Reshaping an antibody against a bacterial T9SS sorting domain

An asparagine lies between two leucines at the end of a strand in this site, offering hydrogen bonds amid greasy side chains. The target is a bacterial T9SS type A sorting domain-containing protein, possibly just one domain of it, and the binder is an antibody Fv. All structures and outcomes here come from computation, not from measurement.

Target: MKRLESYHLSQNYPNPFNPCTEISYHLPKPSFVTLKVYDVLGREMMTLVNEKKPAGTYKINLNALGLESGIYFYQLKTEDFTEKKKMILLK

Starting design: VH: EVQLQQSGTVLARPGASVKMSCEASGYSPTSRQMHWVKQRPGQGLEWIGAIDLFNLKTSYIQKFKGKAKLTAVTSTTSVYMELSSLTNEDSAVYYCTLFGQVGGVFYWGQGTLVTVSA VL: EIVLTQSPVTLSVTPGDSVSLSCRASRDIGKNLHWFQQTSHESPRLLIKYANELMSGIPSRFSGSGSGTDFTLSINSVETEDFGMYFCQQIQELPVTFGGGTKLEIK

The two are predicted to dock like this:
């Protein structure tokens, strides 16, 4: 079994998606987590997570109903980690 | 928890207009759009349209274009729907609903009853 | 737009019976279907999200199945509080659409 000992932000699956996709991340220690979605112009679209969470692996089910097709970015940010990934909404 | 409070019952005459309100409290940062749904007595649910609370862009099902007008005040999380040229077919309960992008569910207001009679 | 067709329109049963309600979508919607109950003149109550995920606080006698175009809501051993209207809702795309409903009534 693979063990994660560092922060990790997964590529969303499915990708492209319509309208649902799953984002997973791993915290090696308790962290205050923000997970936010941005458009290609860097405008903040929504906040998926904004709270302190214990160590562990987490999954977020995002439903993009009502958003337009296009490229979006999601960013996981903690005190010790920042990572951004691209996702494609294709209606 | 997200709570939606809608304005009270409306009694109107044919040909008139009505404007009803929906106010959100406990707003979720994953919620971006307020949707509106019509339900005639003893009947099913019919989607009217939605307004994006960040950019105020609206969308309507074709049946309600020109009939319904959605507006919002972003600073107060208040949304309004105006129905024009009322007929008996507009007599219904109208719900506002807020969609949560995380979780994928709608949060419903209590409904506003509109009765149109001569 | 995506059309949802529910059947039967009315289902008359005795408490203790087990029943199945059908919802068929005009296009493939994956599992993007919710089931909800409406009793009296109250706002709809979400029972099952994403075809088969039972909501917290909903009795385990309720279950959902299906994907794509064919979906089923099952109630094992109907209780008196279960009588009322049941609607399916698709959340695949706008406009959000609803089935016409199934009325569950006492025989």
């Amino acid at each position: 079994m693979k063990r994660l000992e560092s922060y990790h932000l997964s590529q969303n699956y499915p990708n492209p998606f319509n309208p649902c996709t799953e984002i997973s991340y791993h915290l090696p220690k308790p962290s205050f987590v923000t997970l936010k979605v941005y458009d290609v112009l860097g405008r903040e679209m929504m906040t998926l997570v904004n709270e302190k969470k214990p160590a562990g692996t987490y999954k977020i089910n995002l439903n993009a109903l009502g958003l337009e097709s296009g490229i979006y970015f999601y960013q996981l940010k903690t005190e010790d980690f920042t990572e951004k990934k691209k996702m494609i909404l294709l209606k | 928890e997200v709570q939606l409070q809608q304005s009270g019952t409306v009694l109107a005459r044919p040909g008139a207009s009505v404007k009803m309100s929906c106010e959100a409290s406990g707003y979720s940062p994953t919620s971006r759009q307020m949707h509106w749904v019509k339900q005639r007595p003893g009947q099913g649910l019919e989607w009217i349209g939605a307004i994006d609370l960040f950019n105020l862009k609206t969308s309507y099902i074709q049946k309600f274009k020109g009939k319904a007008k959605l507006t919002a005040v972003t600073s107060t999380t208040s949304v309004y729907m105006e129905l024009s040229s009322l007929t008996n077919e507009d007599s219904a309960v109208y719900y506002c609903t807020l969609f949560g992008q995380v979780g994928g569910v709608f949060y419903w207001g209590q409904g506003t009853l509109v009765t149109v009679s001569a | 737009e995506i059309v949802l067709t529910q059947s039967p329109v009315t289902l008359s049963v005795t408490p203790g019976d087990s029943v199945s309600l059908s919802c068929r979508a005009s296009r493939d919607i994956g599992k993007n279907l919710h089931w909800f109950q409406q009793t009296s003149h109250e706002s709809p109550r979400l029972l099952i999200k994403y075809a088969n995920e039972l909501m917290s606080g909903i009795p385990s006698r309720f279950s959902g199945s299906g994907s794509g175009t064919d979906f089923t809501l099952s109630i094992n051993s109907v209780e008196t509080e279960d009588f009322g209207m049941y609607f399916c809702q698709q959340i695949q795309e706008l406009p959000v659409t609803f089935g016409g409903g199934t009325k569950l009534e006492i025989k």

HC and LC mark the binder's heavy and light chains, each numbered sequentially; unmarked residues are the target's. That asparagine is N63. At the start, it hydrogen-bonds to LC Y50 and the backbone of HC Q101, while HC V102 rests against L48 and I60, and HC F99, HC F106 and LC L94 surround L65. The starting design is the first running best.

Problem. What does HC P29N/G103D, in CDR-H1 and CDR-H3, do?

Solution. It scores above the start and becomes the running best. HC P29 leaned on T47; asparagine, which has the backbone NH that proline lacks, makes a main-chain hydrogen bond there. HC D103 finds no lasting partner, and HC Q33 loses its bond to G66. The new bond may help, but neither change is tested alone.

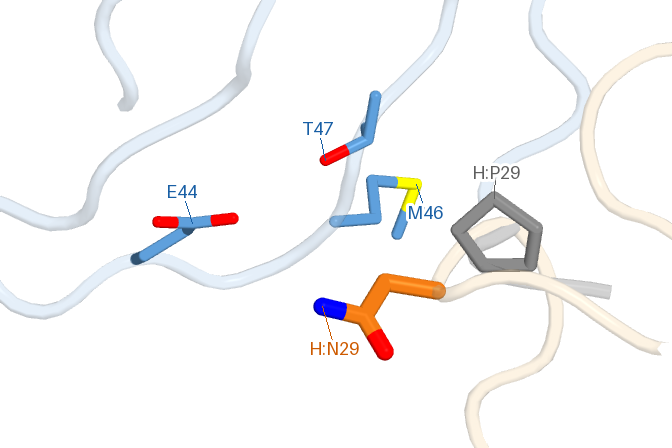
HC P29N near target E44, M46 and T47, with the old side chain gray, the new one orange and the target blue. Dashes in these pictures mark polar contacts in a single prediction; some don't hold up in repeat predictions, and the text doesn't count them.

Problem. How does HC T30V/G104Q, in the same loops, compare?

Solution. This mutant scores far below the running best. HC V30 gives up a faint contact with T47. HC Q104 reaches N63, which glycine did not, and LC I91 bonds to N63, but LC Y50 loses both N63 and C20. The glutamine may crowd the tyrosine out.

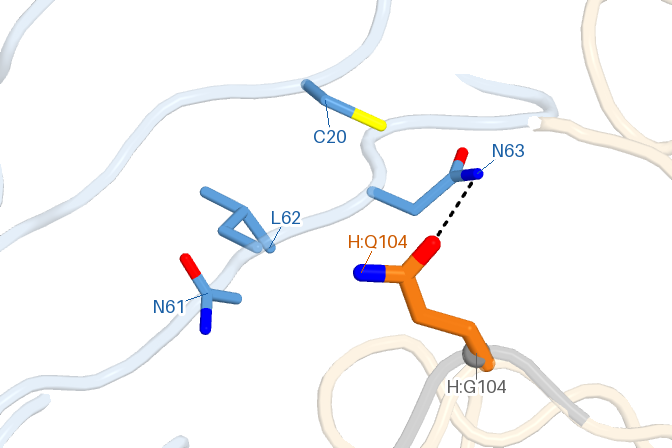
HC G104Q beside target C20, N61, L62 and N63.

Problem. What of HC Q101Y/G104Q, both in CDR-H3?

Solution. The pair scores below the running best. HC Y101 keeps M46 and the main-chain bond to N63, trading glutamine's other hydrogen bonds for contact with L62 and A64. HC Q104 bonds to N61 and N63, yet LC Y50 again loses its N63 bond. New hydrogen bonds need not mean a net gain.

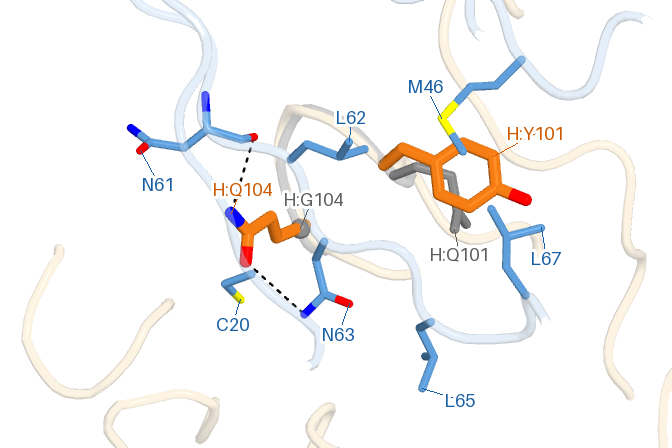
HC Q101Y/G104Q among target M46, N61, L62, N63 and L67.

Problem. How does the CDR-H3 mutant HC V102I/F106N fare?

Solution. It lands far below the running best. HC I102 keeps L48 but loses I60, and HC N106 abandons L65. HC D103 gains bonds to N61, but HC F99 and LC Y50 both lose N63, and HC F99 also leaves L65. Uncovering hydrophobic surface is a plausible cost.

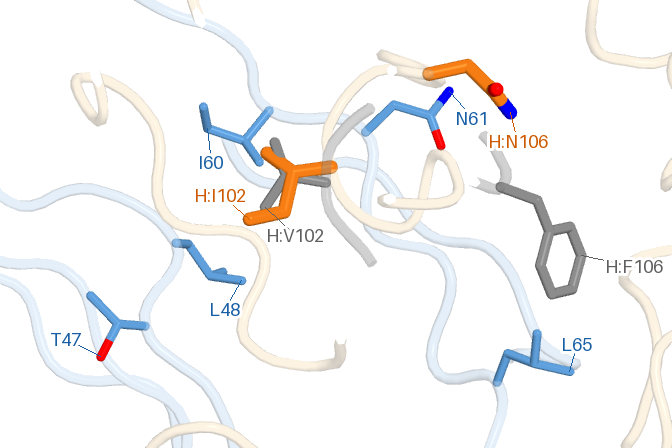
HC V102I/F106N with target L48, I60, N61 and L65.

Problem. What happens with HC R32N/Q101Y, in CDR-H1 and CDR-H3?

Solution. The mutant scores above the running best and replaces it. HC N32 drops arginine's hold on M45, while the ring of HC Y101 lies against M46, A64 and L67, a suitably nonpolar patch. HC S31 gains M46 and a main-chain bond to T47, and HC N29 reaches N50, though HC F106 eases away from L65. The two changes share the credit.

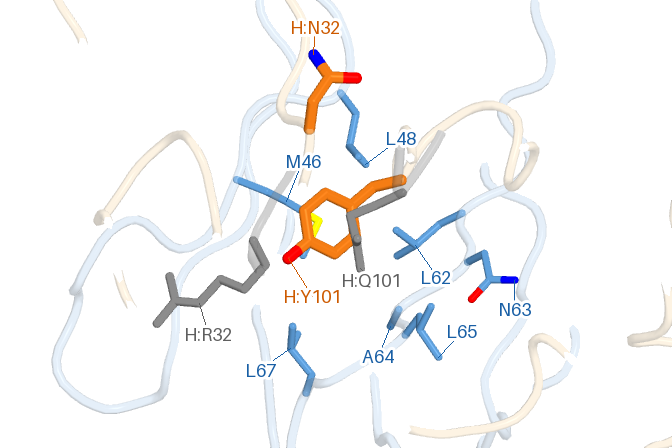
HC R32N/Q101Y with target M46, N63, A64, L65 and L67.

Problem. What does HC G104V do in CDR-H3?

Solution. Alone, it scores far below the running best. Valine only grazes N63, as glycine did, and HC Y101 loses L67. Together with the glutamine mutants, this suggests that the loop needs glycine's small size or backbone freedom here.

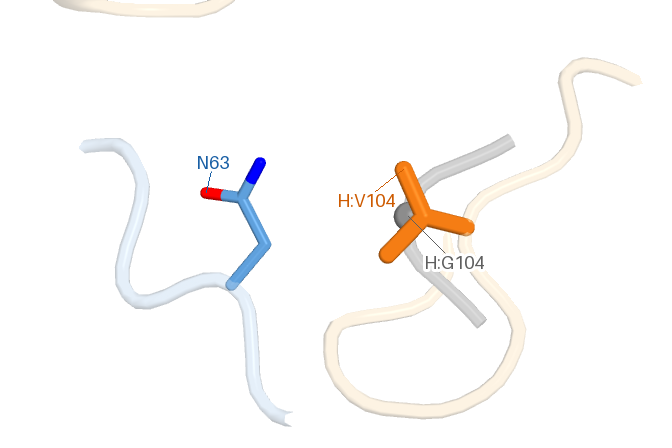
HC G104V next to target N63.

Problem. How do the adjacent changes HC Y101I/V102K perform?

Solution. They score far below the running best. HC I101 keeps M46 and finds L48 but loses A64 and L67. HC K102 retains valine's partners and bonds to the L48 backbone, though it brings a charge to a greasy spot. CDR-H1 also loses bonds to T47 and L65.

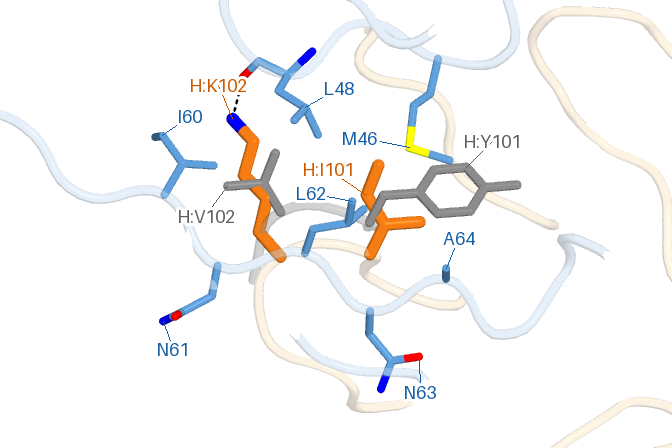
HC Y101I/V102K near target M46, L48, I60 and A64.

Problem. Where does HC S31L/F106V, in CDR-H1 and CDR-H3, fall?

Solution. Its score is far below the running best. HC S31 touched M46 and hydrogen-bonded to T47; leucine merely brushes T47, perhaps too bulky to let the backbones meet. HC V106 also loses a slight contact with L65, so the blame cannot be divided.

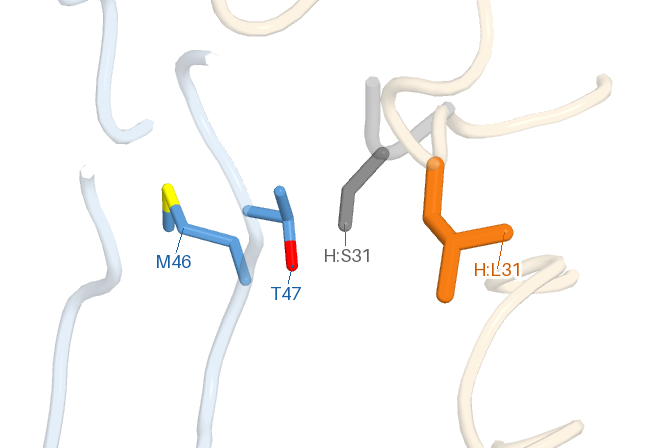
HC S31L beside target M46 and T47.

Problem. What is the effect of HC Y101D?

Solution. The mutant scores far below the running best. Aspartate keeps M46 and the main-chain bond to N63 but loses A64 and L67. A short, charged side chain probably suits this patch poorly, and a new salt bridge from HC K57 to E68 does not compensate.

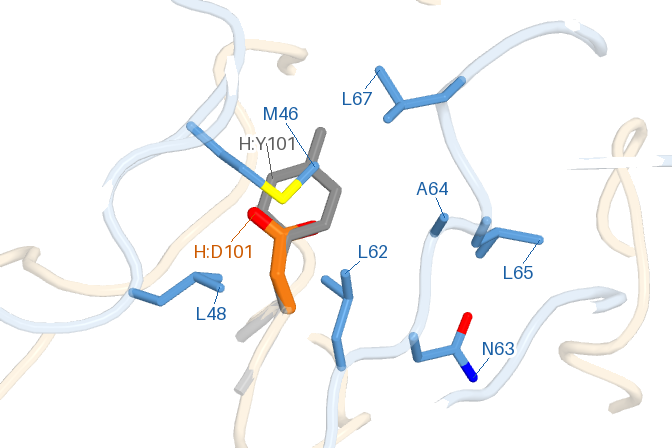
HC Y101D among target M46, N63, A64 and L67.

Problem. What follows from HC G100F in CDR-H3?

Solution. It scores above the running best and is carried forward. Neither glycine nor phenylalanine makes lasting contact with the target, so direct packing does not explain the gain. HC D103 acquires a main-chain bond to N61, which suggests an effect on loop shape.

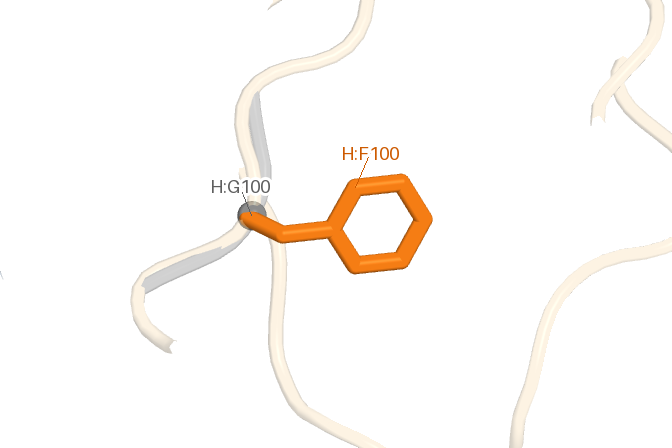
HC G100F, with no target residue near enough to draw.

Problem. How does HC Y101F/V102Y compare?

Solution. This one scores below the running best. HC F101 keeps M46 and the N63 bond but loses A64 and L67. HC Y102 keeps L48 and gains a main-chain bond to N61 while losing I60. Either the missing hydroxyl or the bulkier neighbour could be responsible.

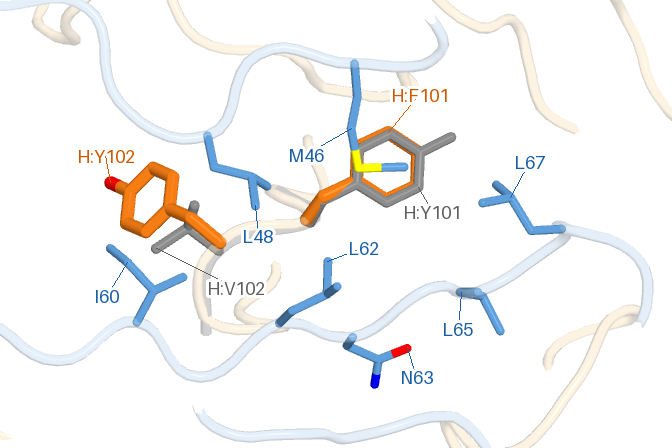
HC Y101F/V102Y with target M46, L48, I60 and L67.

Problem. What does HC F54I do in CDR-H2?

Solution. It scores about level with the running best, which stays. Phenylalanine rested against E44, whereas isoleucine only skims E44 and M45. That ring contact seems to contribute little.

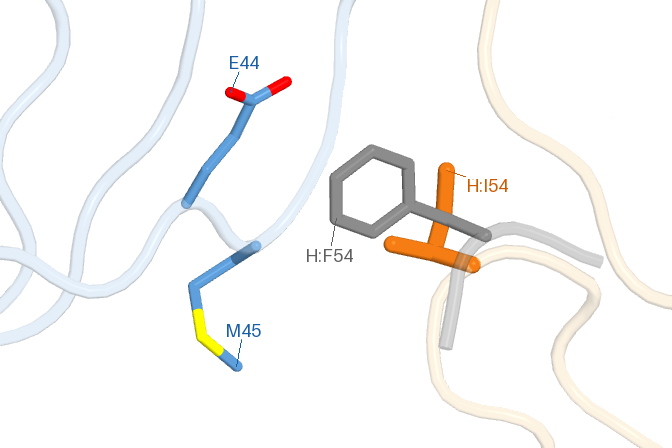
HC F54I near target E44 and M45.

Problem. What about HC Y101I by itself?

Solution. The single change scores far below the running best. Isoleucine touches M46, L48 and L62 and keeps the N63 bond, but loses A64 and L67. Being hydrophobic is apparently not enough; the reach and flat shape of tyrosine probably matter.

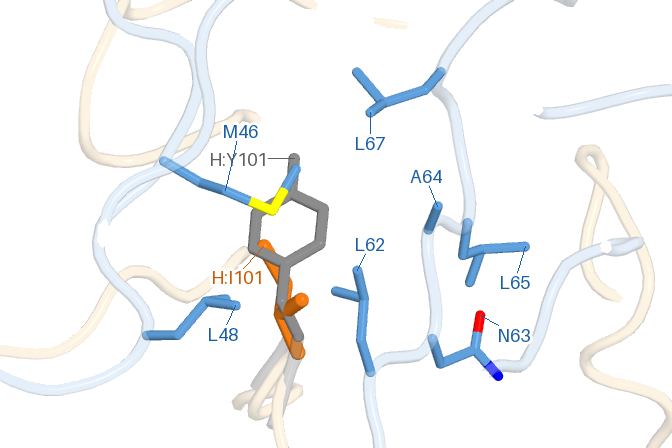
HC Y101I among target M46, L48, L62, A64 and L67.

Problem. How does the CDR-H1 mutant HC N29D/T30V fare?

Solution. Its score is much the same, and it is not kept. HC D29 turns a contact with N50 into a hydrogen bond, and HC V30 meets L48 just as the similarly shaped threonine did. This hints that HC G104Q was the costly partner of HC T30V earlier.

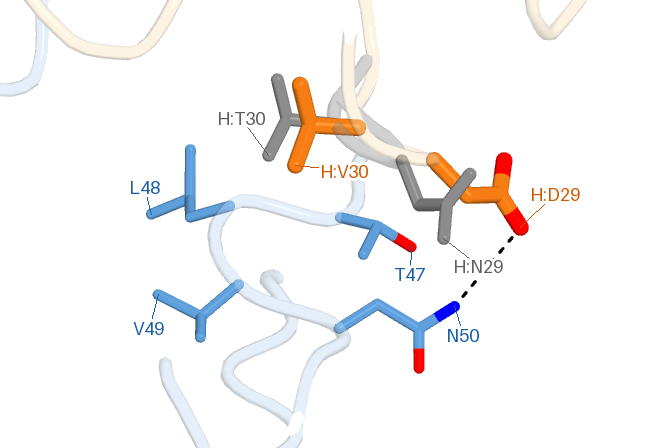
HC N29D/T30V along target T47, L48, V49 and N50.

Problem. What comes of HC F54Y?

Solution. The mutant roughly ties the running best, which stands. Tyrosine keeps the E44 contact, hydrogen-bonds to it and also touches M45. The bond may do little more than replace one to water.

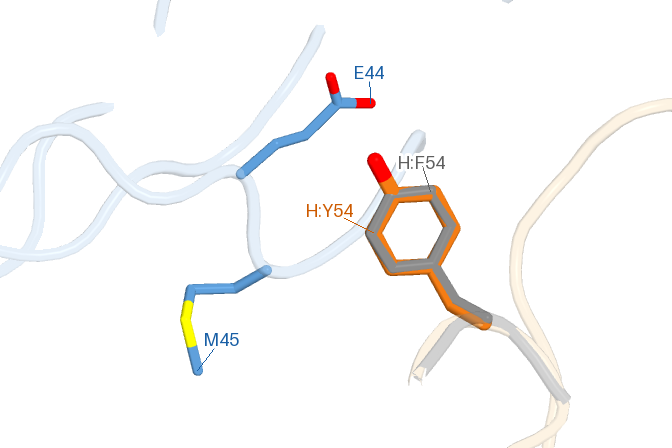
HC F54Y beside target E44 and M45.

Problem. What does LC L94H/V96P do in CDR-L3?

Solution. It scores neither clearly above nor below the running best, and is set aside. LC H94 covers L65 and G66 as leucine did, and LC P96 sits closer to L65 than valine. Preserved coverage may explain the tolerance.

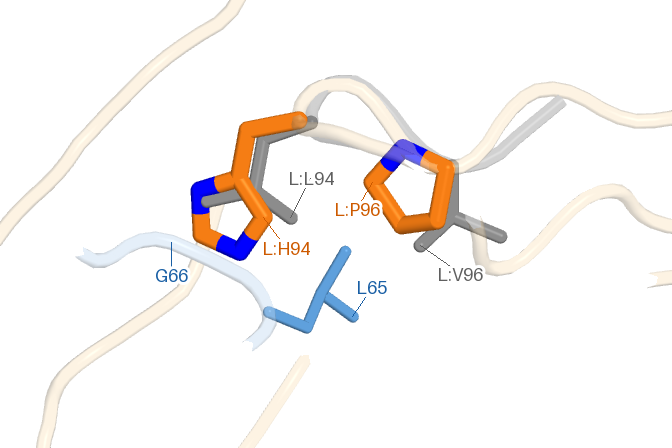
LC L94H/V96P against target L65 and G66.

Problem. How does HC S31D with LC Y50S, in CDR-H1 and CDR-L2, perform?

Solution. The combination scores far below the running best. HC D31 loses M46 and T47, LC S50 loses C20 and N63, and the binder shifts on the target, with HC Y101 leaving A64. Removing anchors on both chains probably unseats it, though their separate costs are unknown.

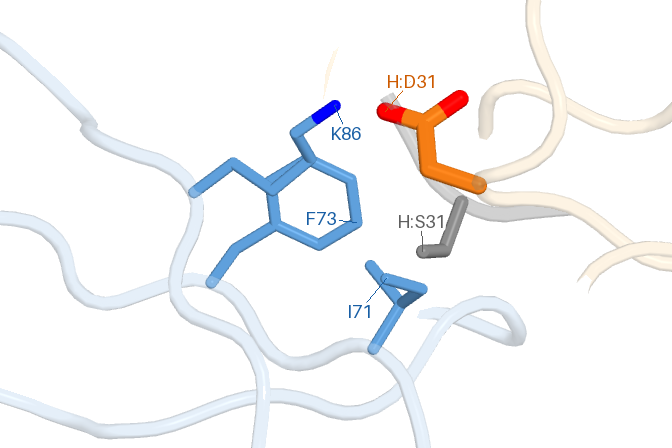
HC S31D with target I71, F73 and K86, the earlier binder superimposed on the mutant's pose.

The overall best carries HC P29N/R32N/G100F/Q101Y/G103D. It scores far above the start, and its interface is predicted with confidence.

Final design: VH: EVQLQQSGTVLARPGASVKMSCEASGYSNTSNQMHWVKQRPGQGLEWIGAIDLFNLKTSYIQKFKGKAKLTAVTSTTSVYMELSSLTNEDSAVYYCTLFFYVDGVFYWGQGTLVTVSA VL: EIVLTQSPVTLSVTPGDSVSLSCRASRDIGKNLHWFQQTSHESPRLLIKYANELMSGIPSRFSGSGSGTDFTLSINSVETEDFGMYFCQQIQELPVTFGGGTKLEIK

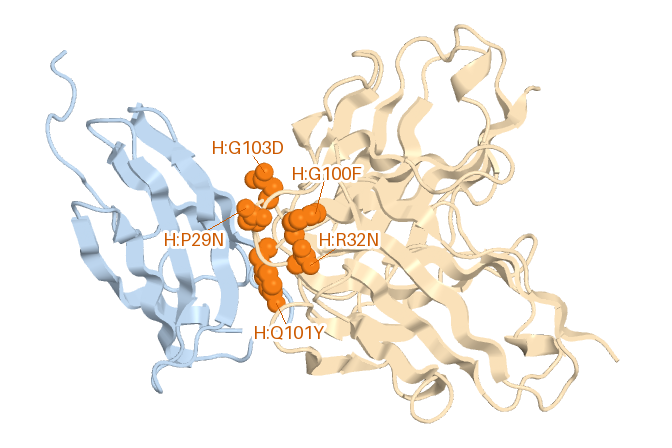
The final complex, with the target pale blue, the binder pale orange and side chains that differ from the start as orange spheres.

The predictions favor main-chain pairing with the target's strands, backed by well-fitted hydrophobic contacts. HC S31 pairs with T47, HC Y101 with N63 and HC D103 with N61. The clearest side-chain preferences are tyrosine at HC 101, spanning M46, A64 and L67, glycine at HC 104, and phenylalanine over glycine at HC 100. Paired changes give weaker support to a small serine at HC 31, a compact valine at HC 102 against L48 and I60, phenylalanine at HC 106 near L65, and LC Y50 across C20 and N63.

The predictions leave some latitude at HC 29, 30 and 54 and LC 94 and 96. They argue against aspartate or isoleucine at HC 101, added bulk at HC 104, and new hydrogen bonds gained at the expense of the existing contacts around N63.